The starting design was an antibody Fv modelled against a FeoA domain-containing protein from Actinomycetaceae. All structures and binding changes described here were computed from predicted interfaces, not measured.

Target sequence: MTATEMPLARARAGSLVELTNLHMPTTLRMQELGLRAGAHAAVAARGAFGGVVLNVAGSRLAVDRHSAQLITVRTLGDAA

Starting design: VH: EVQLVESGPSLVKPSQTLSLTCSVTGDSKTYVSLNWIRKFPGNKLEFMGYIDDDGDIIYKPSLKSRISITRDTSKNQYFLQLNSVTAEDTATYYCARYKLDEDTDIVTDAYWGQGTSVTVSS VL: DIQMTQTTSSLSASLGDGITISCRASQDIINLLNWYQQKPDGTVKLLIYYASNLASGVPSRFSGSGSGTDYSLTISNLEQEDIATYFCQQYAGESLTFGGGTKLEIK

Modelled complex:
Amino acid sequence: MTATEMPLARARAGSLVELTNLHMPTTLRMQELGLRAGAHAAVAARGAFGGVVLNVAGSRLAVDRHSAQLITVRTLGDAA
Amino acid sequence: EVQLVESGPSLVKPSQTLSLTCSVTGDSKTYVSLNWIRKFPGNKLEFMGYIDDDGDIIYKPSLKSRISITRDTSKNQYFLQLNSVTAEDTATYYCARYKLDEDTDIVTDAYWGQGTSVTVSS
Amino acid sequence: DIQMTQTTSSLSASLGDGITISCRASQDIINLLNWYQQKPDGTVKLLIYYASNLASGVPSRFSGSGSGTDYSLTISNLEQEDIATYFCQQYAGESLTFGGGTKLEIK
Repeated sequence: MTATEMPLARARAGSLVELTNLHMPTTLRMQELGLRAGAHAAVAARGAFGGVVLNVAGSRLAVDRHSAQLITVRTLGDAA
Repeated sequence: EVQLVESGPSLVKPSQTLSLTCSVTGDSKTYVSLNWIRKFPGNKLEFMGYIDDDGDIIYKPSLKSRISITRDTSKNQYFLQLNSVTAEDTATYYCARYKLDEDTDIVTDAYWGQGTSVTVSS
Repeated sequence: DIQMTQTTSSLSASLGDGITISCRASQDIINLLNWYQQKPDGTVKLLIYYASNLASGVPSRFSGSGSGTDYSLTISNLEQEDIATYFCQQYAGESLTFGGGTKLEIK
């Protein structure tokens, strides 16, 4: 059991997260940014329709709500 | 090509339930969000809530206790109920279909109905 | 709640002019912003999505720009059909919110 693990879809905007698992195939864009288990990302925004915008290695990545439910994360604190 | 038509009563008495229908034609049913939006006298717009293609529903928090959004996917119709209306609910009511990018949920298109005017008065 | 502010409630301009309408968010909305045109008859049309992308069928004289909290809609070579009210709308928060609108008049 991990006390802070949650779906990416539930991570707060402004938080820094570590991806713990991806329960879906990655897109080409995700692969290009190295988005995999162990990767760090900042949650830049949560959209009203359930999608999430991440900052990963200085680049923005938008993730649809379905994928965001299938990616689990651990919060690392507030992003700078 | 996408057409949305709002229908329902133009006059509702205070304390009653406002019931509106949005009929949608000419559209795919995937990666969409069907939104209810109203325009008050004075031209201010307020988002009320949406239902997406998975059937998931989001309501504006201030309306959550008295709003209900449902759908009939076989007829491509969407329904809004607003309970316990007052004069402050007088507005033009719109349904709007937002198309979402399947990989990002960024809005890429939107079609609005013509709106239906509803007056809440004794 | 993310507040959207359009400080200019009305504008008057001549045919052929260019104008810019500003929209400011109370917090960073990461380009999750649309611009709409509402004609006097009540018809609403999407102009710009994701802050800067031109919607299908919209003339190229419309453009959007901005980032963070500050966004703009620019209309060049104004035509009579551009008489309308223009709204920005964000979808970065839990609830969608709209700017107060900017009414454009052609003199």

The Fv sat over a target loop bearing Ala48 and Phe49 (numbering is sequential along each chain). VH Ser33, Tyr50, Tyr98, Leu100 and Val107 surrounded the phenyl ring together with VL Tyr91 and Leu96, while hydrogen bonds held the backbone of Ala48. VH Asp52, Asp53, Asp54 and Asp105 formed salt bridges with target Arg65. VH CDR3 also ran past target Ala62 and Asp64, and VL Ile30 rested on the target's strands.

## Design 1: VL position 92

With VL alanine 92 changed to glycine, predicted binding went down. The alanine had only grazed target Arg46, Gly47 and Ala48, and the variant could not be placed reliably. Glycine may have loosened a loop whose neighbouring residues bonded to the target backbone. The starting design remained the incumbent, the best so far.

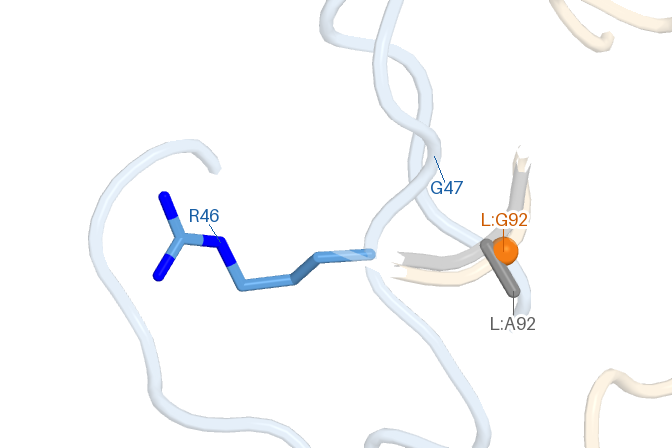
VL alanine 92 to glycine, laid onto the earlier pose near target Arg46 and Gly47, with the old side chain gray, the new orange and the target blue. Only one of the repeated predictions is pictured each time, with dashes for its possible hydrogen bonds; the discussion ignores those that don't recur across predictions.

## Design 2: VH 100, VL 32 and 91

Checked in silico, VH leucine 100 to phenylalanine, VL leucine 32 to glutamine and VL tyrosine 91 to lysine together looked like a downgrade. Leu100 and Tyr91 had lain against target Phe49, while Leu32 skimmed the strands. No dependable pose emerged. Lysine may have been a poor replacement for an aromatic wall, but its effect could not be separated from the others.

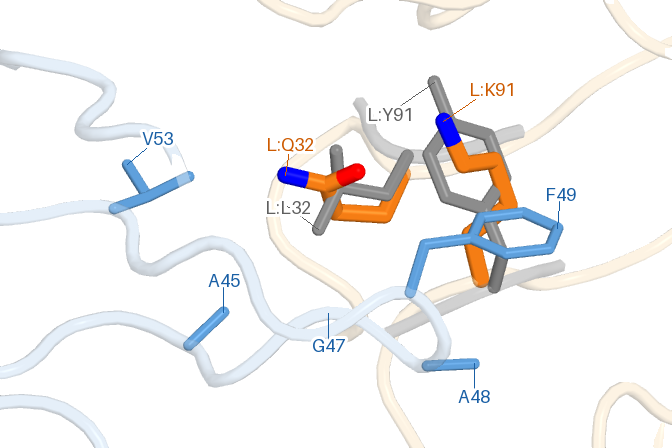
VL tyrosine 91 to lysine and leucine 32 to glutamine, laid onto the earlier pose near target Ala48, Phe49 and Val53.

## Design 3: VH positions 35, 98 and 107

Relative to the incumbent, VH asparagine 35 to leucine, tyrosine 98 to leucine and valine 107 to tyrosine made a poorer predicted binder. The original residues had all bordered target Phe49, Asn35 only faintly. The new arrangement was uncertain, though redistributing bulk around the ring plausibly spoiled its fit.

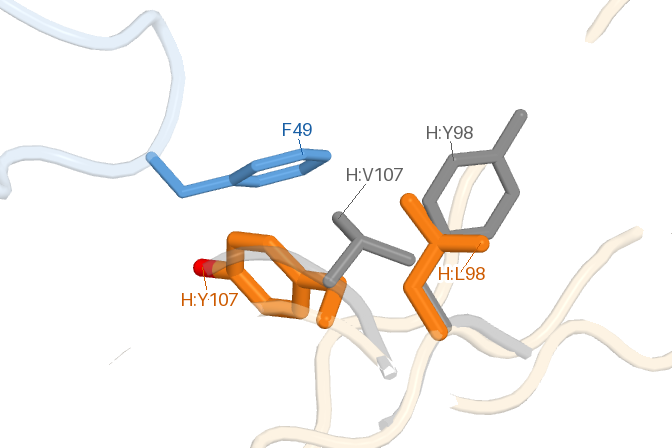
VH tyrosine 98 to leucine and valine 107 to tyrosine, overlaid on the earlier pose around target Phe49.

## Design 4: VH position 104

Computed binding fell on changing VH threonine 104 to alanine. Threonine had nestled against target Ala62; the variant had no trustworthy placement. Trimming the branched side chain may have cost both packing and loop rigidity.

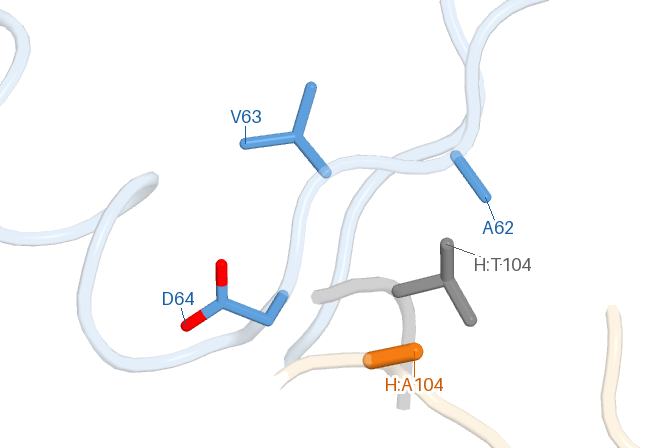
VH threonine 104 to alanine beside target Ala62, Val63 and Asp64.

## Design 5: VH position 33

When modelled, VH serine 33 to aspartate appeared to be a step down. The serine had sat against target Phe49, and the aspartate's contacts could not be established. A carboxylate is costly to strip of water, which would make it an awkward neighbour for a phenyl ring.

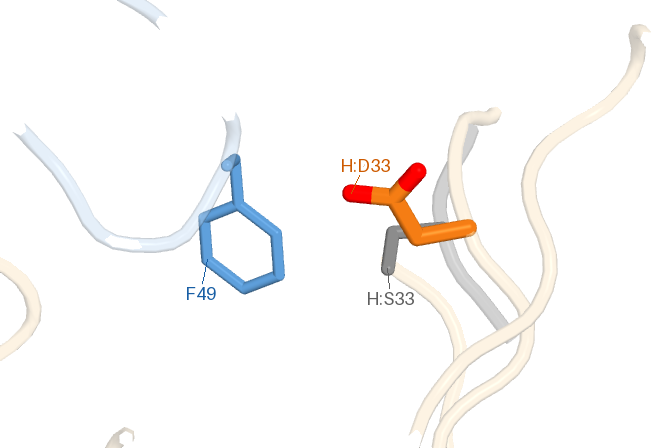
VH serine 33 to aspartate, overlaid on the earlier pose beside target Phe49.

## Design 6: VH position 107

Compared with the incumbent, VH valine 107 to methionine gave a weaker predicted binder. Valine had lined the pocket for target Phe49, whereas the variant's pose was unresolved. Since both side chains are nonpolar, the compact shape of valine probably mattered.

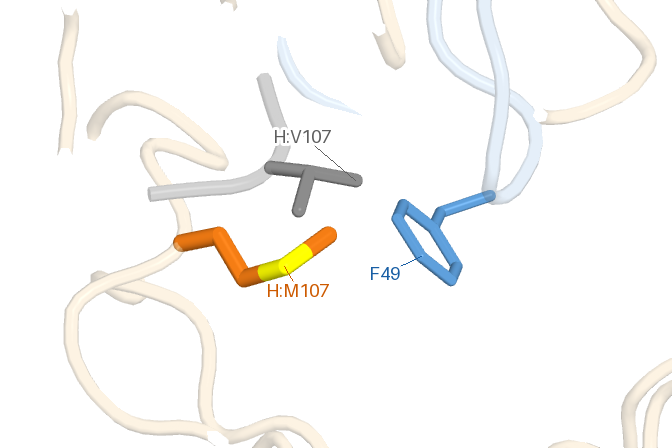
VH valine 107 to methionine beside target Phe49.

## Design 7: VH 50, VL 31 and 96

With VH tyrosine 50 to methionine, VL asparagine 31 to serine and VL leucine 96 to proline, expected binding declined. Tyr50 and Leu96 had enclosed target Ala48 and Phe49, and Tyr50 had hydrogen-bonded to the Ala48 backbone; Asn31 had no lasting contact. Methionine lacks the hydroxyl, and proline might have distorted VL CDR3, but without a reliable pose or single substitutions the cause stayed open. The starting design was still the incumbent.

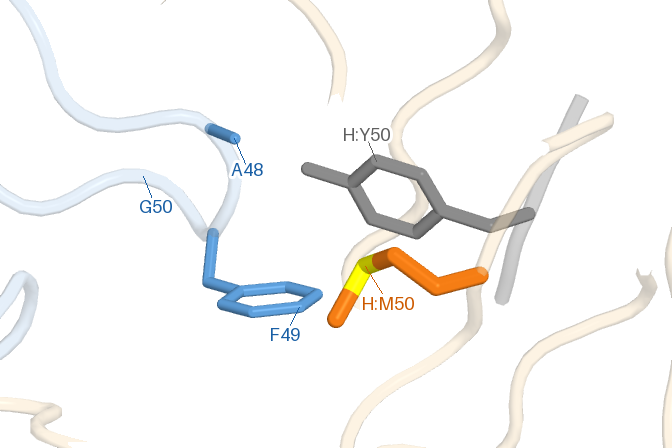
VH tyrosine 50 to methionine near target Ala48, Phe49 and Gly50.

## Design 8: VH 52 and 57, VL 92

In silico, VH aspartate 52 to leucine, VH isoleucine 57 to threonine and VL alanine 92 to valine looked like a large upgrade, and all three were carried forward. Leu52 exchanged a salt bridge to target Arg65 for packing against it, as arginine's long side chain allows. Position 57 made no steady contact before or after, and Val92 only brushed target Arg46 and Ala48. Elsewhere, VL Gly93 gained a backbone hydrogen bond with target Arg46, while VH Asp54 lost its hydrogen bond to target His66.

Thinning a crowded acidic patch may have helped, as may stiffening VL CDR3 with valine. No single substitution could be credited.

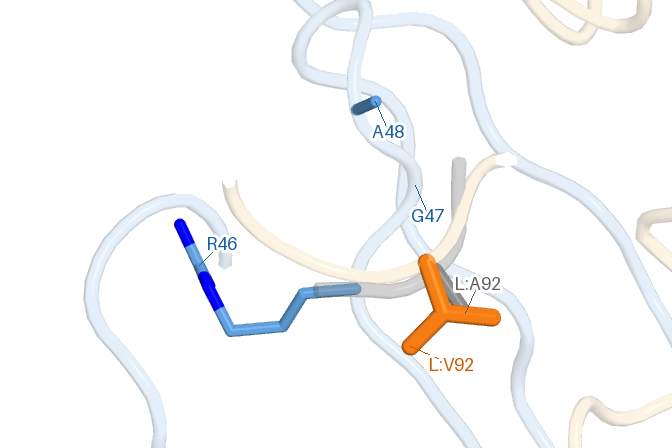
VL alanine 92 to valine near target Arg46, Gly47 and Ala48.

## Design 9: VL position 32

Against the new incumbent, VL leucine 32 to threonine made a far poorer predicted binder. Leucine by now pressed against target Val53, whereas threonine kept no steady contact. The shorter, more polar side chain apparently could not reach this hydrophobic patch.

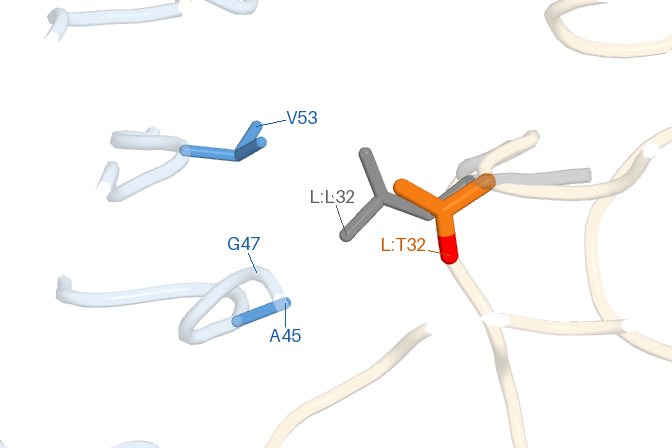
VL leucine 32 to threonine near target Ala45, Gly47 and Val53.

## Design 10: VH position 106

Modelled binding dropped with VH isoleucine 106 to valine. Close packing against target Ala62 dwindled to a glancing touch. Alanine projects very little from a surface, so its partner probably had to supply the reach, and one carbon made a difference.

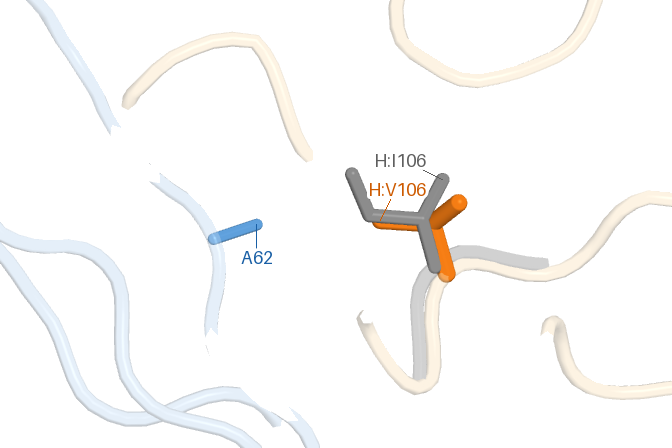
VH isoleucine 106 to valine beside target Ala62.

## Design 11: VL position 93

Assessed computationally, VL glycine 93 to valine looked like an even trade, and the incumbent stayed. Glycine's backbone hydrogen bond with target Arg46 gave way to light contact with Arg46 and Ala48. The contacts did not explain why this cost so little, but the result suggested that the bond was dispensable.

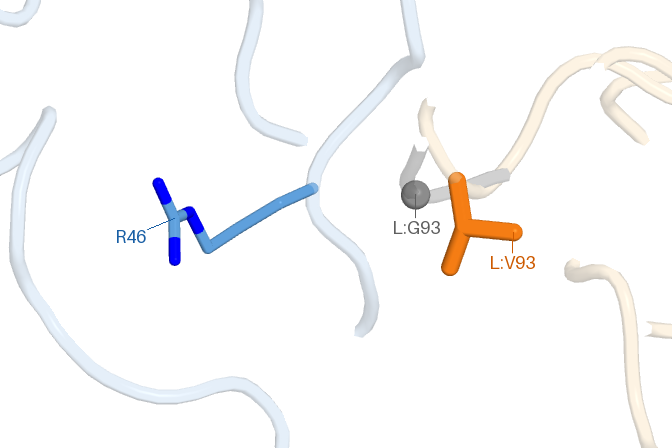
VL glycine 93 to valine beside target Arg46.

## Design 12: VL position 32

Relative to the incumbent, VL leucine 32 to arginine yielded a poorer binder in the model. Where leucine had fitted against target Val53, arginine merely skimmed Val53 and Ala62. VH Asp105 also lost its salt bridge to target Arg65, VH Ile106 its packing on target Ala62, and VL Ile30 its packing on target Ala44. A long, charged side chain on this nonpolar patch seemed to unsettle the wider interface.

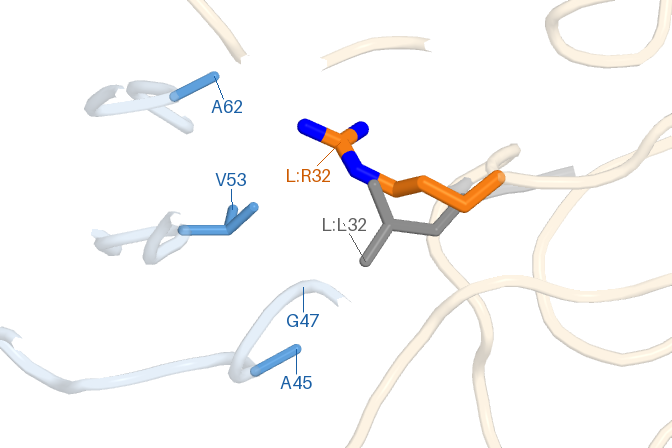
VL leucine 32 to arginine near target Ala45, Gly47, Val53 and Ala62.

## Design 13: VH positions 50, 98 and 105

With VH tyrosine 50 to phenylalanine, tyrosine 98 to methionine and aspartate 105 to proline, predicted binding fell steeply. Both tyrosines had flanked target Phe49. Asp105, despite lying near the like charge of target Asp64, had held Arg65 through a salt bridge and a hydrogen bond to its backbone. The variant found no convincing pose. Losing that carboxylate, the Tyr98 ring or the Tyr50 hydroxyl could each have contributed.

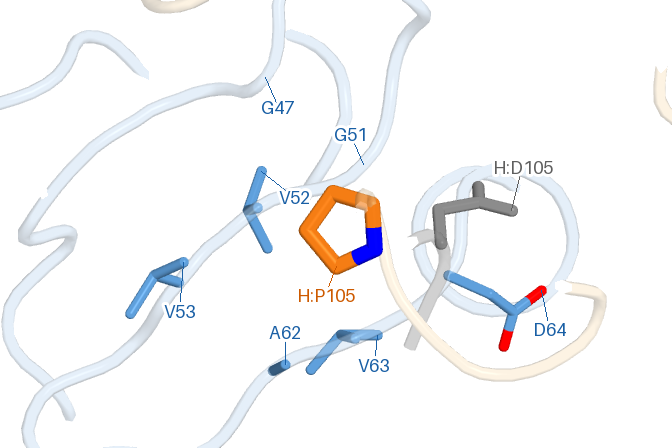
VH aspartate 105 to proline near target Gly51, Val53, Ala62 and Asp64.

## Design 14: VH position 102

Checked in silico, VH glutamate 102 to arginine looked like an upgrade, and it joined the incumbent. Either residue made only slight contact with target Asp64. Elsewhere, VH Tyr31 settled against target Arg65 and His66 and hydrogen-bonded to Arg65, while VH Asp54 lost its salt bridge there. Reversing the charge may have eased repulsion near Asp64, although no direct salt bridge formed and the benefit could have been indirect.

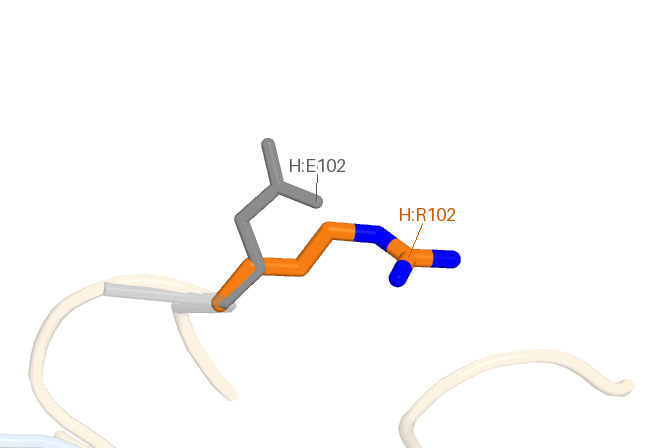
VH glutamate 102 to arginine, with no target residue close enough to be drawn.

## Design 15: VL position 32

Set beside the updated incumbent, VL leucine 32 to serine made a much weaker predicted binder. Contact with target Val53 vanished. So did the packing of VH Asp105 on target Gly51 and of VH Ile106 on target Ala62, along with the backbone bond between VL Gly93 and target Ala48. A restored salt bridge from VH Asp54 to target Arg65 did not compensate. Like threonine and arginine, serine pointed to a need for nonpolar bulk here.

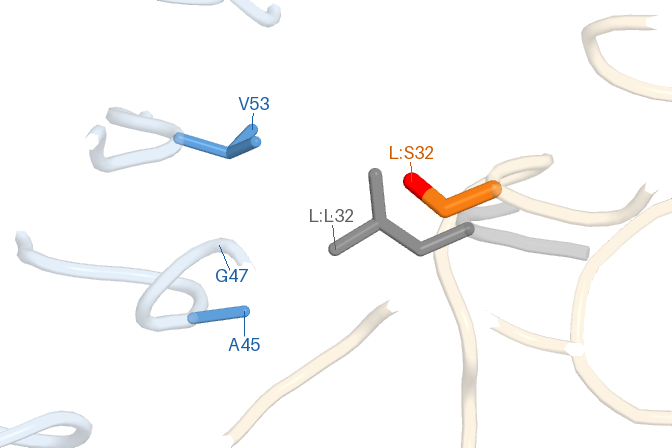
VL leucine 32 to serine near target Ala45, Gly47 and Val53.

## Design 16: VL position 30

With VL isoleucine 30 changed to valine, computed binding went up, and the substitution was kept. Both side chains lay against target Ala44, Ala45, Val53 and Arg60, so the contacts did not account for the gain. Valine may simply have fitted the same surface with less strain.

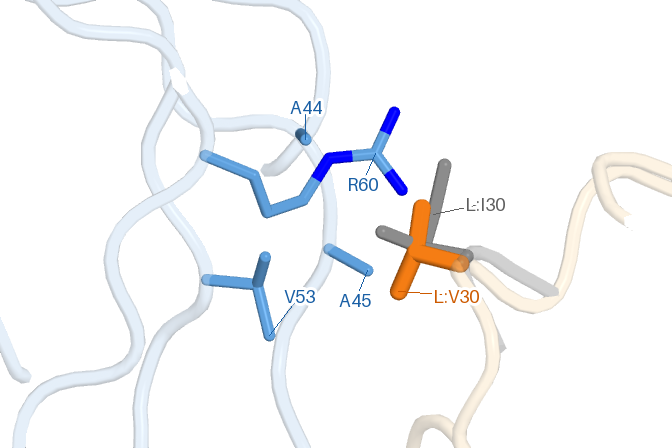
VL isoleucine 30 to valine among target Ala44, Ala45, Val53 and Arg60.

## Design 17: VH position 100

When modelled, VH leucine 100 to tryptophan looked like a severe downgrade and was not retained. Leucine had helped enclose target Phe49, and the variant could not be positioned with confidence. The indole was probably too large, a reading consistent with the earlier combination that put phenylalanine here.

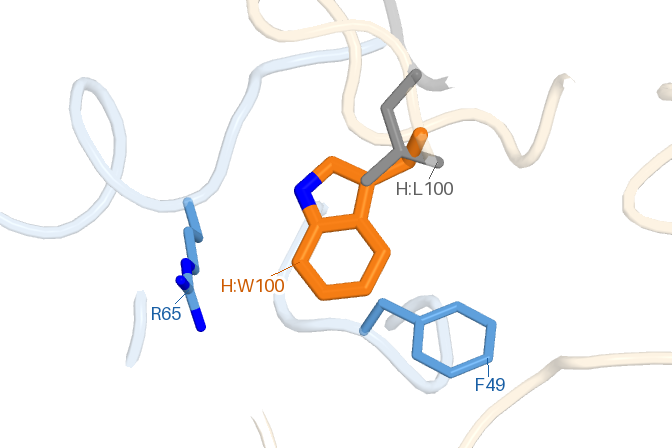
VH leucine 100 to tryptophan near target Phe49 and Arg65.

## The resulting interface

The best design overall was design 16: VH: EVQLVESGPSLVKPSQTLSLTCSVTGDSKTYVSLNWIRKFPGNKLEFMGYILDDGDTIYKPSLKSRISITRDTSKNQYFLQLNSVTAEDTATYYCARYKLDRDTDIVTDAYWGQGTSVTVSS VL: DIQMTQTTSSLSASLGDGITISCRASQDIVNLLNWYQQKPDGTVKLLIYYASNLASGVPSRFSGSGSGTDYSLTISNLEQEDIATYFCQQYVGESLTFGGGTKLEIK

It carried VH Leu52, Thr57 and Arg102 with VL Val30 and Val92. Its interface was modelled with confidence, and it was predicted to bind far better than the starting design.

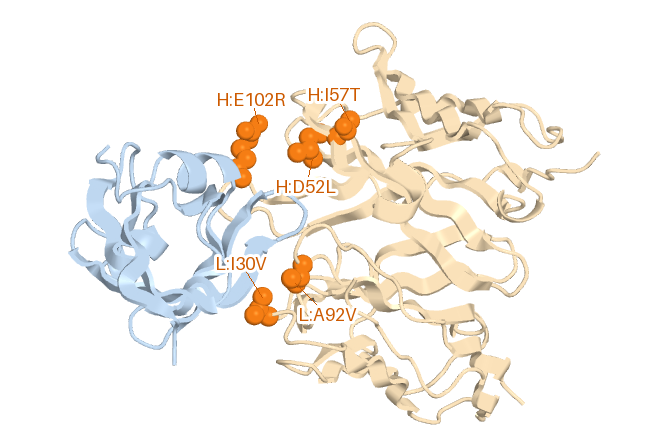
The whole final complex, with the target pale blue, the binder pale orange and side chains that differ from the start as orange spheres.

The predictions favored a closely fitted pocket around target Phe49: aromatic walls at VH Tyr50, VH Tyr98 and VL Tyr91, aliphatic residues at VH Leu100, VH Val107 and VL Leu96, and a small, neutral VH Ser33. Hydrogen bonds from VH Tyr50 and the VL CDR3 backbone secured the adjacent target Ala48.

On the target's strands, they favored side chains of matched reach: valine at VL 30, leucine at VL 32 against target Val53, and threonine at VH 104 and isoleucine at VH 106 against target Ala62. Around target Asp64 and Arg65, they favored a less acidic surface that kept VH Asp105 as its anchor, with VH Tyr31 and Leu52 against Arg65 and arginine at VH 102. VH Leu52, VH Thr57 and VL Val92 were supported only as a set.

The changes to avoid, by these predictions, were adding bulk or charge to the Phe49 pocket, shortening the residues facing target Ala62, placing glycine at VL 92, and putting a polar or charged side chain at VL 32.